Mutating a minibinder against MraZ

The target was the transcriptional regulator MraZ from Nitrospirota.

Target sequence: MLGSDPWPLWRKNIMFAGQYHCKLDEKGRFIFPTPLREQVEGDRVIFVKGQDLPLSAYSVQEWEKVLARVKESFDEDQSRLFMHYVVAEAASSEIDKTGRVLIPGRLRKVIPLEDDLEIVVVGMFHRLEIWNPSEWRRYLMQHDEQLEENLGKMLDLL

Starting binder sequence: SEERIRQIELVMAKLLEAIQAFYAQEERLEAAPGGDKAELQRTRRQREQAEYQYVLFQAKAIRLQ

Predicted structure:
């Protein structure tokens, strides 16, 4: 009766994980990956563009936590700026019965889409990040050497 | 390459443990009366860095498969 396996416990706390190559249709919809869908209560996803971050998506539950933390952590002036620059630009979409979700057109424009209309949806625990595939690949390549060094250092400490 | 994948998975497990610990610490700091806002923000940055490292290692493991 040993409850010492940390792997099952950590999976219960992960909202979004994995990397999924998707295609947008002509209307800007993609099939929401099933493993990610399982982490979303209800049918709605909140798209948000933050400064210096790729387009992001939240479940309603996680978005409400973000809003609550802003209200509790920021003074009135900081909260007003967050509302004007982040919340005002956020948009919700529903995952339809065929499993598709629309990235609203004004937010879709921040993704430098190529003619193949491909995106990479990256699970980042409490949110999704929506990437152009070439930019995602470039990001991974830029960090690969440092990642190898970090791997070696972390293995040495084990 | 199977050895490299196993090594990456070990480090990913340690990163998940750290991420969970950071979330627990953030909850304690958020609940504390007169809580230390600077420590909360530092803890959030550490968690986010660990999350990005986890994602990068996962991408590397997938590429090696």
């Amino acid at each position: 009766m040993l409850g010492s396996d940390p792997w099952p416990l950590w999976r219960k706390n992960i909202m979004f994980a994995g990397q999924y190559h998707c295609k947008l249709d002509e209307k800007g919809r993609f099939i929401f990956p099933t493993p990610l869908r399982e982490q979303v209560e209800g049918d709605r996803v909140i798209f948000v563009k933050g400064q210096d971050l790729p387009l992001s998506a939240y479940s309603v539950q996680e978005w409400e936590k973000v809003l609550a933390r802003v209200k509790e952590s920021f003074d009135e002036d900081q909260s007003r700026l967050f509302m004007h620059y982040v919340v005002a630009e956020a948009a919700s979409s529903e995952i339809d019965k065929t499993g598709r979700v629309l990235i609203p057109g004004r937010l879709r424009k921040v993704i430098p889409l190529e003619d193949d209309l491909e995106i990479v949806v990256v699970g980042m625990f409490h949110r999704l990040e929506i990437w152009n595939p070439s930019e995602w690949r470039r990001y991974l390549m830029q960090h690969d050497e440092q990642l190898e060094e970090n791997l070696g250092k972390m293995l040495d400490l084990l | 390459s199977e050895e490299r994948i196993r090594q990456i998975e070990l480090v990913m497990a340690k990163l998940l443990e750290a991420i969970q610990a950071f979330y627990a610490q953030e909850e304690r700091l958020e609940a504390a009366p007169g809580g230390d806002k600077a420590e909360l923000q530092r803890t959030r940055r550490q968690r986010e860095q660990a999350e990005y490292q986890y994602v990068l290692f996962q991408a590397k493991a997938i590429r090696l498969q």

All structures here were modeled, so every effect on binding is a prediction rather than a measurement.

1. Carrying Q20→M and L40→M, the binder formed a predicted interaction about as strong as that of the parent sequence, initially the starting binder. In the first helix, Q20 had hydrogen-bonded to the backbone of target W10, whereas methionine only grazed target M15. Position 40 had no stable contact either way. The hydrogen bond appeared dispensable, but with no gain, the parent sequence stayed.

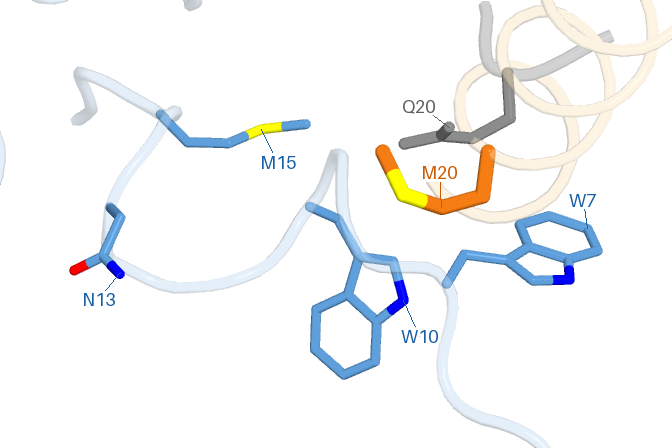
Q20→M near target W7, W10, N13 and M15, with the old side chain in gray, the new one in orange and target residues in blue. Here and below, any dashes link polar atoms that lie close in one sampled model; some don't hold up in repeat predictions, and the text doesn't count them.

2. Our model estimated that Q53→F and Q58→F, in the second helix, diminished binding. The glutamines had hydrogen-bonded to target N150 and the backbone of target G18, respectively. F53 instead lay against target Q146, L147 and N150, and F58 against G18. Binder V55 also lost its backbone hydrogen bond to target Q19. The aromatic contacts probably failed to repay the lost polar ones, and the pair was discarded.

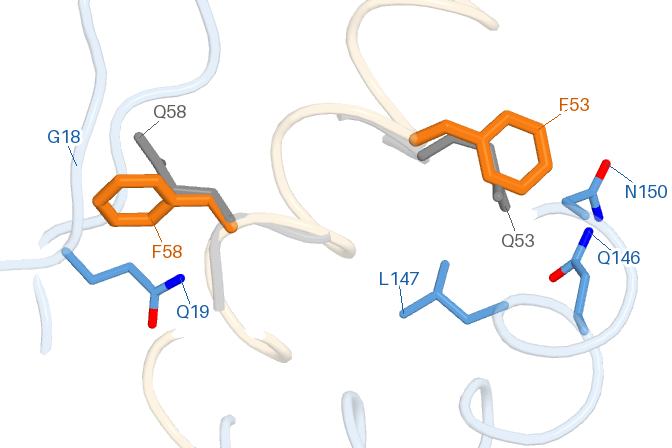
Q53→F and Q58→F with target G18, Q19, Q146, L147 and N150.

3. Applied together, Q20→W and L56→K were predicted to be detrimental, and neither was kept. W20 traded the backbone hydrogen bond for contact with target L9. K56 retained leucine's contacts with target Y139, H143 and L147 and added L140, but brought a charge into largely hydrophobic surroundings. That may have been costly, as may the loss of hydrogen bonds from binder Q53 and Q58.

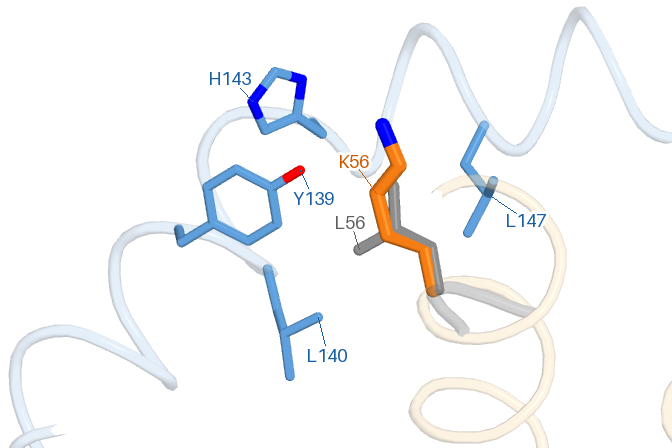
L56→K among target Y139, L140, H143 and L147.

4. Modeling suggested that, upon R4→L and K60→N, the binder lost affinity. R4 had formed a salt bridge with target E148, and K60 with both D144 and E148. L4 instead touched target L147, N60 hydrogen-bonded to target H143, and the binder shifted position. Removing both positive charges plausibly loosened its hold on this acidic patch. The parent sequence was retained.

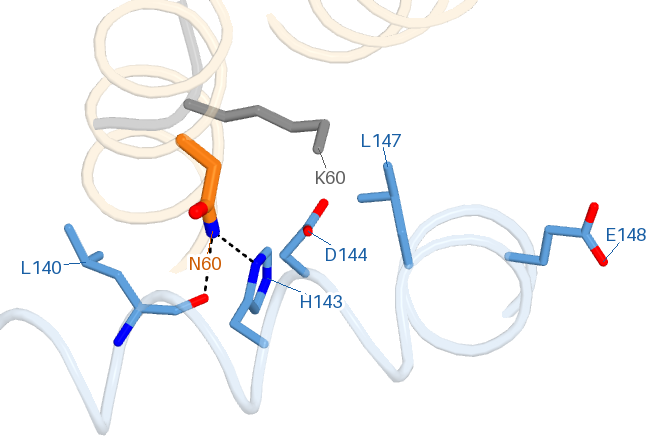
K60→N with target L140, H143, D144, L147 and E148.

5. With K60→E alone, the binder was predicted to hold the target less firmly. Glutamate still touched target L147, but the salt bridges gave way to a negative charge beside target D144. This single mutation supported the inference that position 60 needed to complement the acidic patch, and lysine stayed.

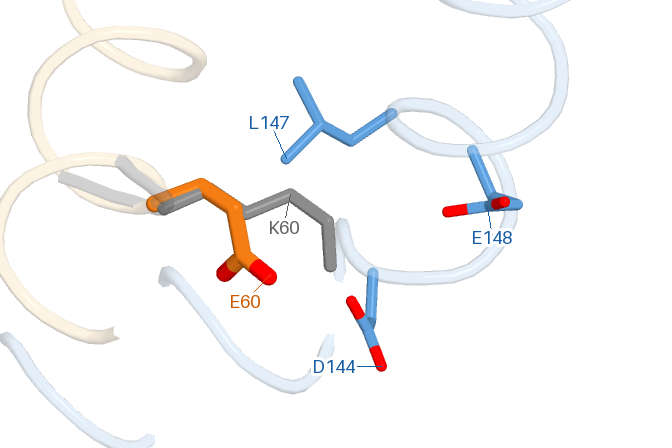
K60→E beside target D144, L147 and E148.

6. Carrying Q7→V and V11→S, the binder formed a weaker modeled interaction than the parent sequence. V7 preserved the contact with target L155. V11 had nestled among target L151, M154 and L155, whereas the small, polar serine reached only M154. Binder K14 and L15 lost contacts too. Poorer coverage of this hydrophobic surface was a likely cause, and both mutations were dropped.

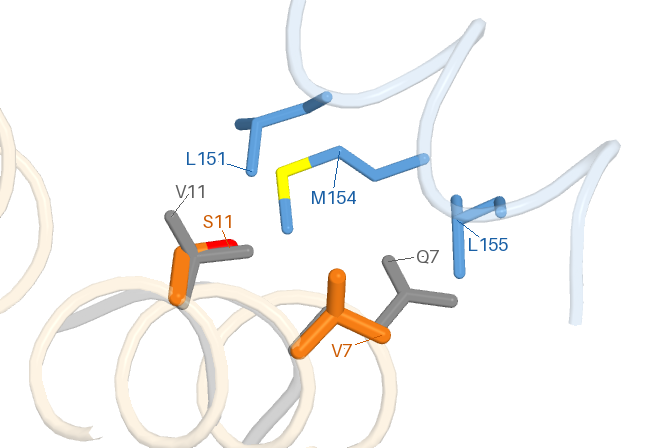
Q7→V and V11→S facing target L151, M154 and L155.

7. Our model estimated that Y23→F left binding essentially unchanged. Removing the hydroxyl eliminated a hydrogen bond to target H126, but the ring still rested on that histidine and also met target M15. The ring seemed to matter more than its hydroxyl. The parent sequence kept tyrosine.

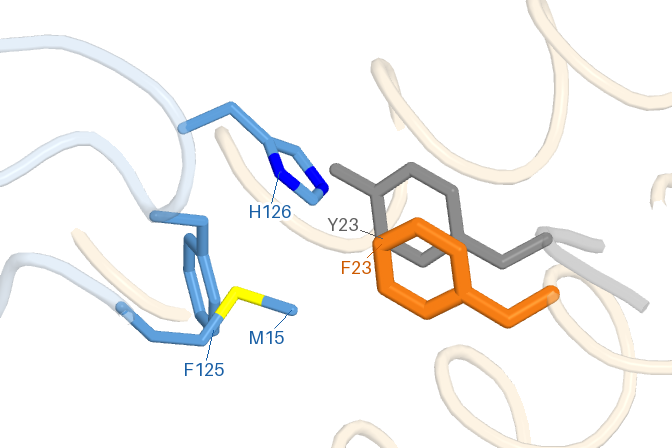
Y23→F near target M15, F125 and H126.

8. Applied near the end of the second helix, A59→G and R63→M were predicted to be beneficial. A59 had rested against target L140, which glycine only brushed. M63 exchanged arginine's salt bridge with target D144 for hydrophobic contact with L140 and M141. Binder Q58 gained a hydrogen bond to target Q19, and binder R44 a salt bridge with target E72. Extra room at 59 and nonpolar contact at 63 could each have helped. Both entered the parent sequence.

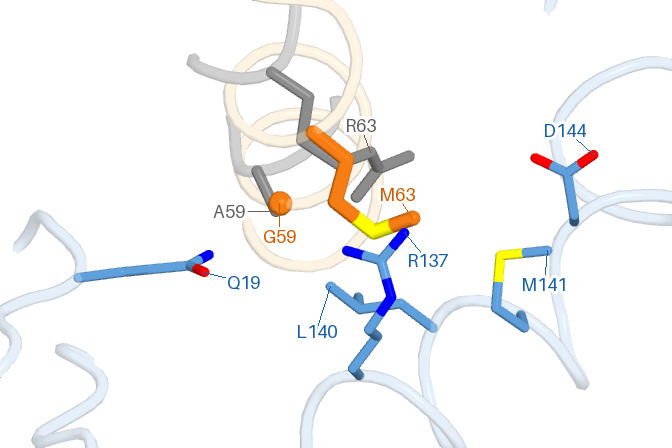
A59→G and R63→M with target Q19, R137, L140, M141 and D144.

9. Modeling suggested that, upon Y54→H, the binder retained its affinity. Histidine leaned against target F125 as tyrosine had, although binder Q58 lost its hydrogen bond to target Q19. Either flat ring apparently served here, and the mutation was not carried forward.

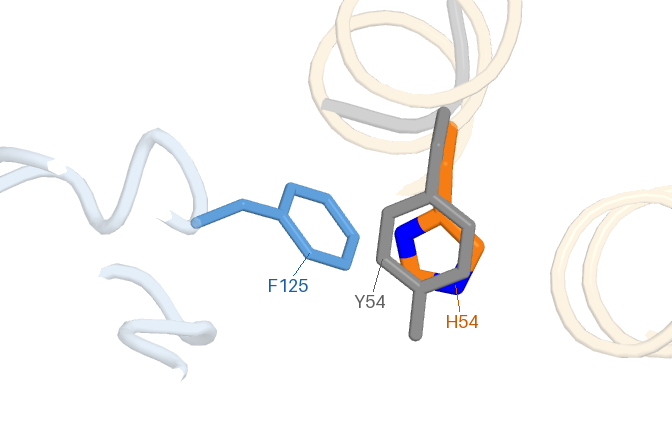
Y54→H beside target F125.

10. With G59→L, the binder was expected to hold the target less firmly. Leucine reached target W136 and L140, far more contact than glycine had made, but binder Q58 lost its packing against target G18 and binder F57 against target N150. A bulky side chain may have wedged its neighbors away, so added contact need not mean a better fit. Glycine remained.

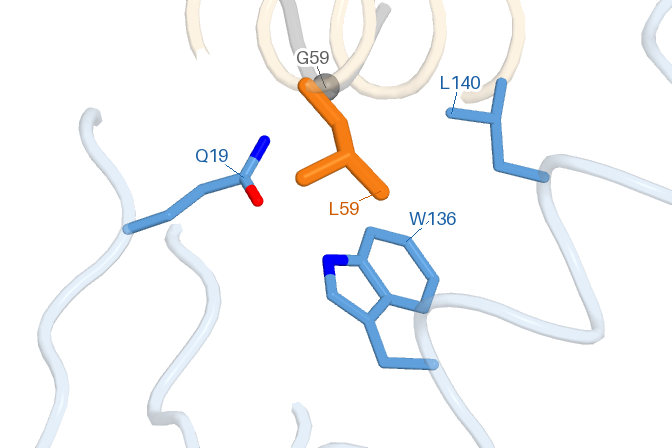
G59→L with target Q19, W136 and L140.

11. Carrying L16→M and Q20→F, the binder formed a predicted interaction that roughly matched that of the parent sequence. L16 had touched target W7, W10 and F125, while methionine kept only F125. F20 picked up both tryptophans, replacing a glutamine that by then made only marginal contact. Loss and gain may have canceled, and the parent sequence was unchanged.

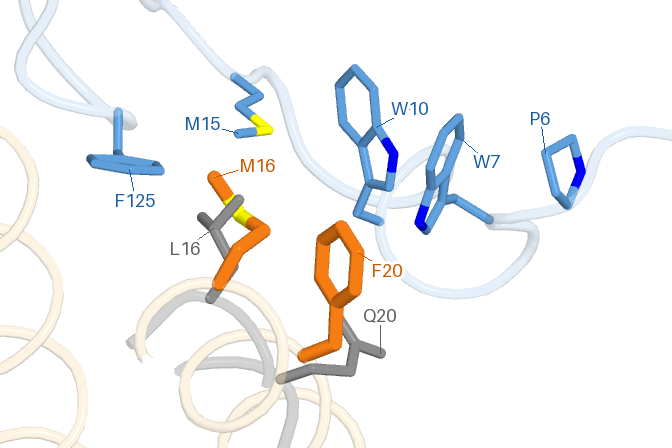
L16→M and Q20→F near target P6, W7, W10, M15 and F125.

12. Our model estimated that L16→I and K60→E diminished binding. Isoleucine kept target W7 and F125 but lost W10. E60 replaced the salt bridges with a like charge near target D144 and E148. Since K60→E had been unfavorable alone, repulsion was the likelier explanation. Neither mutation was kept.

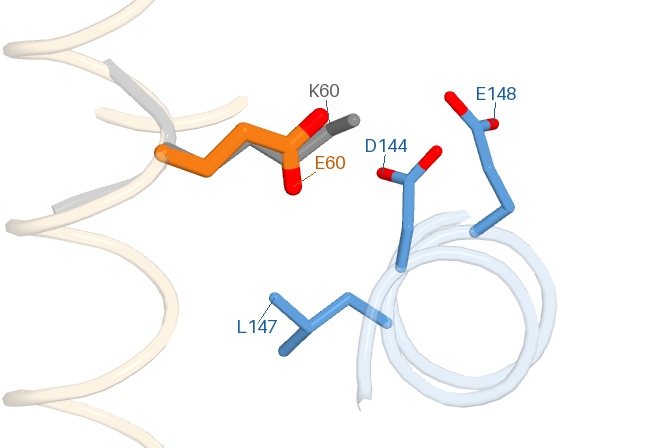
K60→E facing target D144, L147 and E148.

13. Applied to the second helix, Y52→H was predicted to be beneficial for binding. Tyrosine had lain against target M124 and Y139 and hydrogen-bonded to the latter. Histidine kept only the hydrogen bond. The smaller ring may have fitted more comfortably, but the contacts did not explain the gain. H52 joined the parent sequence.

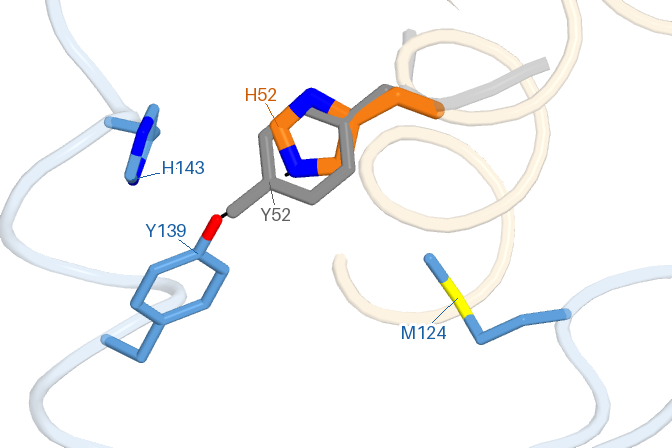
Y52→H with target M124, Y139 and H143.

14. Modeling suggested that, upon V55→H and G59→T, the binder lost much of its affinity. V55 had sat among target M124, F125 and W136, its backbone hydrogen-bonded to target Q19, and G59 lay one helical turn away. The mutant could not be placed reliably, so its contacts were unknown. Larger, more polar side chains may have crowded this hydrophobic site. Both were rejected.

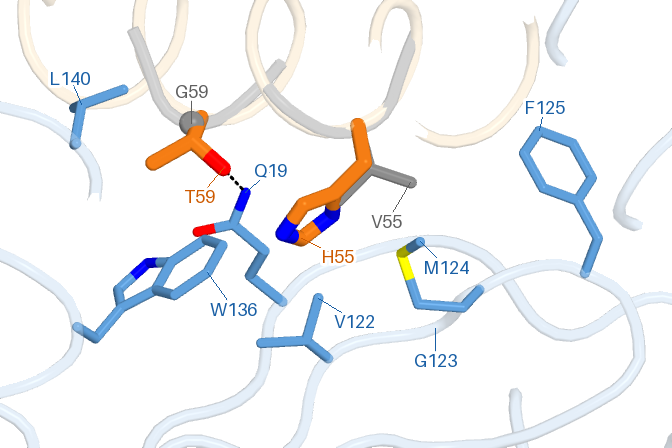
V55→H and G59→T with target Q19, V122, G123, M124, F125, W136 and L140.

15. With A13→G and L15→V, the binder was predicted to hold the target about as firmly as before. Position 13 made no lasting contact with either residue, and valine reached target M154 as leucine had. A shorter hydrophobic side chain seemed sufficient at 15, but the parent sequence was left as it was.

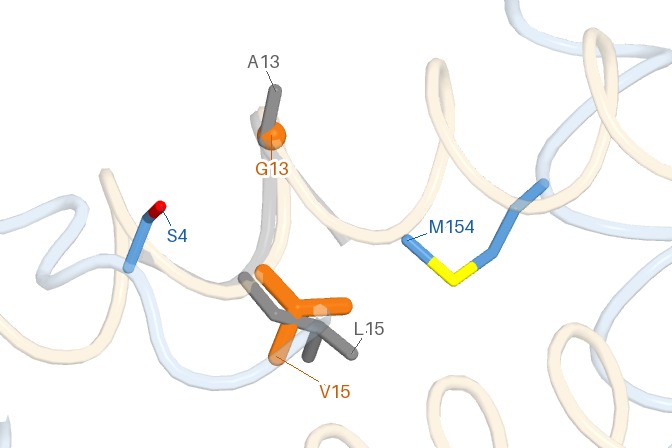
A13→G and L15→V with target S4 and M154.

16. Carrying L10→V and L56→F, the binder formed a far weaker modeled interaction. Valine nearly lost leucine's contact with target L158. F56 kept target H143 and L147 but exchanged Y139 for L140, while the hydrogen bonds from binder H52 to Y139 and binder Q53 to target N150 disappeared. The rigid ring may have disturbed its neighbors, though V10 could have contributed. Both leucines stayed.

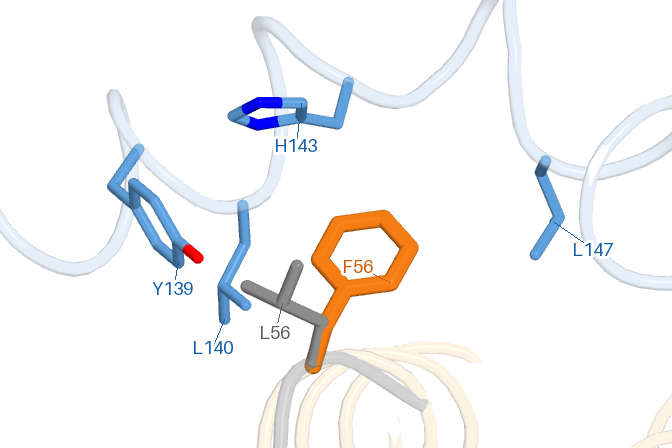
L56→F among target Y139, L140, H143 and L147.

17. Our model estimated that R4→H and M63→T did not appreciably change binding. H4 replaced the salt bridge to target E148 with a hydrogen bond and lost contact with target L151. T63 only skimmed target L140, which methionine had contacted. Both positions appeared tolerant, cautioning against crediting M63 alone for the gain in trial 8. The parent sequence stood.

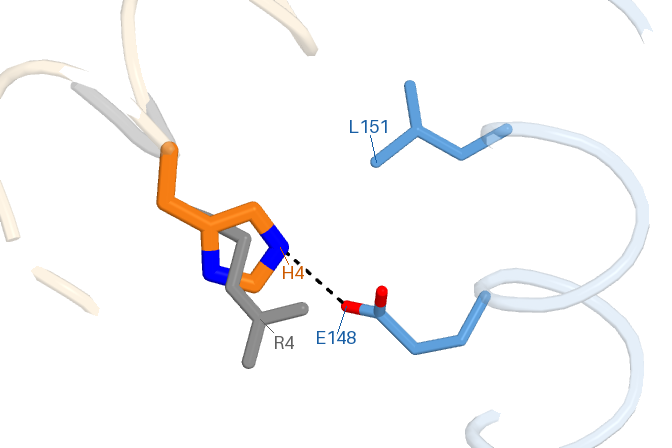
R4→H near target E148 and L151.

18. Applied jointly, R44→Q and F57→V were predicted to be strongly detrimental. Q44 removed a like charge near target R69, but also a salt bridge with target E72. F57 had spanned target L147, N150 and L151. Valine missed N150, and binder I8 lost contact with L151. Underfilling this site was a plausible cause, though inseparable from the change at 44. The pair was discarded.

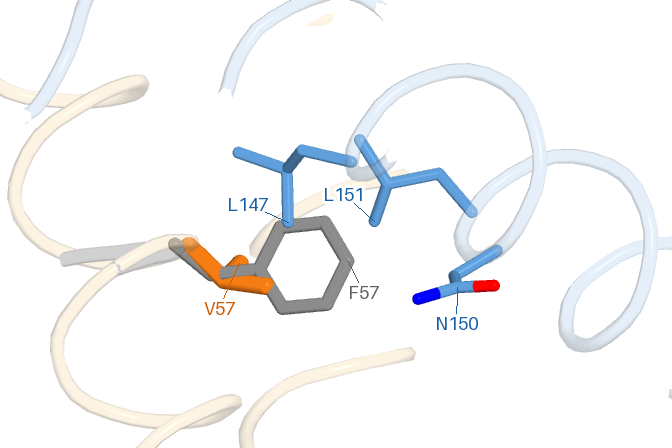
F57→V with target L147, N150 and L151.

19. Modeling suggested that, upon R47→S and Q58→E, the binder gained affinity. R47 had held a positive charge near target R69, whereas serine made no persistent contact. E58 kept glutamine's contact with target G18 and hydrogen bond to target Q19, while adding packing against Q19 and a hydrogen bond to the G18 backbone. Less repulsion, better polar contacts or both could have been responsible. Both mutations were kept.

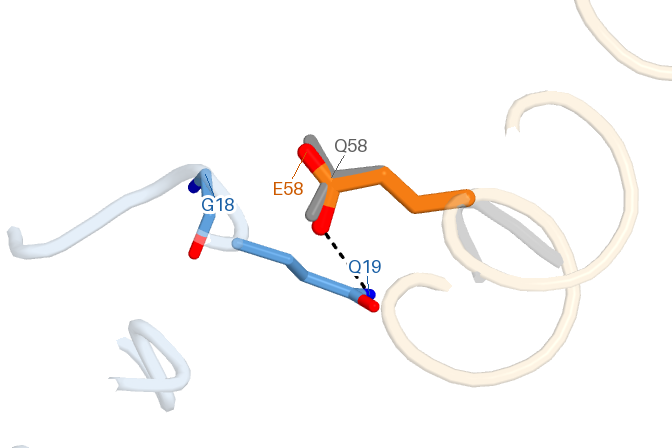
Q58→E beside target G18 and Q19.

The best design overall combined R47→S, Y52→H, Q58→E, A59→G and R63→M, all in the second helix. It had a confidently modeled interface and was predicted to bind far better than the starting binder.

Final binder sequence: SEERIRQIELVMAKLLEAIQAFYAQEERLEAAPGGDKAELQRTRRQSEQAEHQYVLFEGKAIMLQ

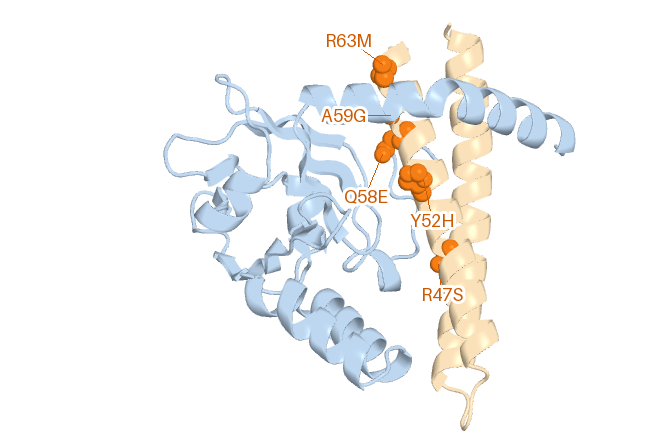
The final complex, with the target in pale blue, the binder in pale orange and side chains that differ from the start as orange spheres.

The predictions favored a closely fitted hydrophobic core: valine at binder position 55 against target M124, F125 and W136, leucine at 56 against target Y139, H143 and L147, phenylalanine at 57 against target L147 and L151, and valine at 11 against target L151, M154 and L155. These preferences came from paired mutations and remained inferences. Single mutations argued more directly for lysine at 60 facing target D144 and E148, histidine at 52 beside target Y139, and glycine over leucine at 59.

Around that core, the models favored a hydrogen-bonding residue at 58 for target G18 and Q19, together with a small, uncharged one at 47 near target R69. Binder positions 4, 15, 16, 20, 23, 54 and 63 tolerated some substitutions. The predictions argued against a negative charge at 60, bulk at 59, charged or larger residues at 55 and 56, and smaller ones at 11 and 57.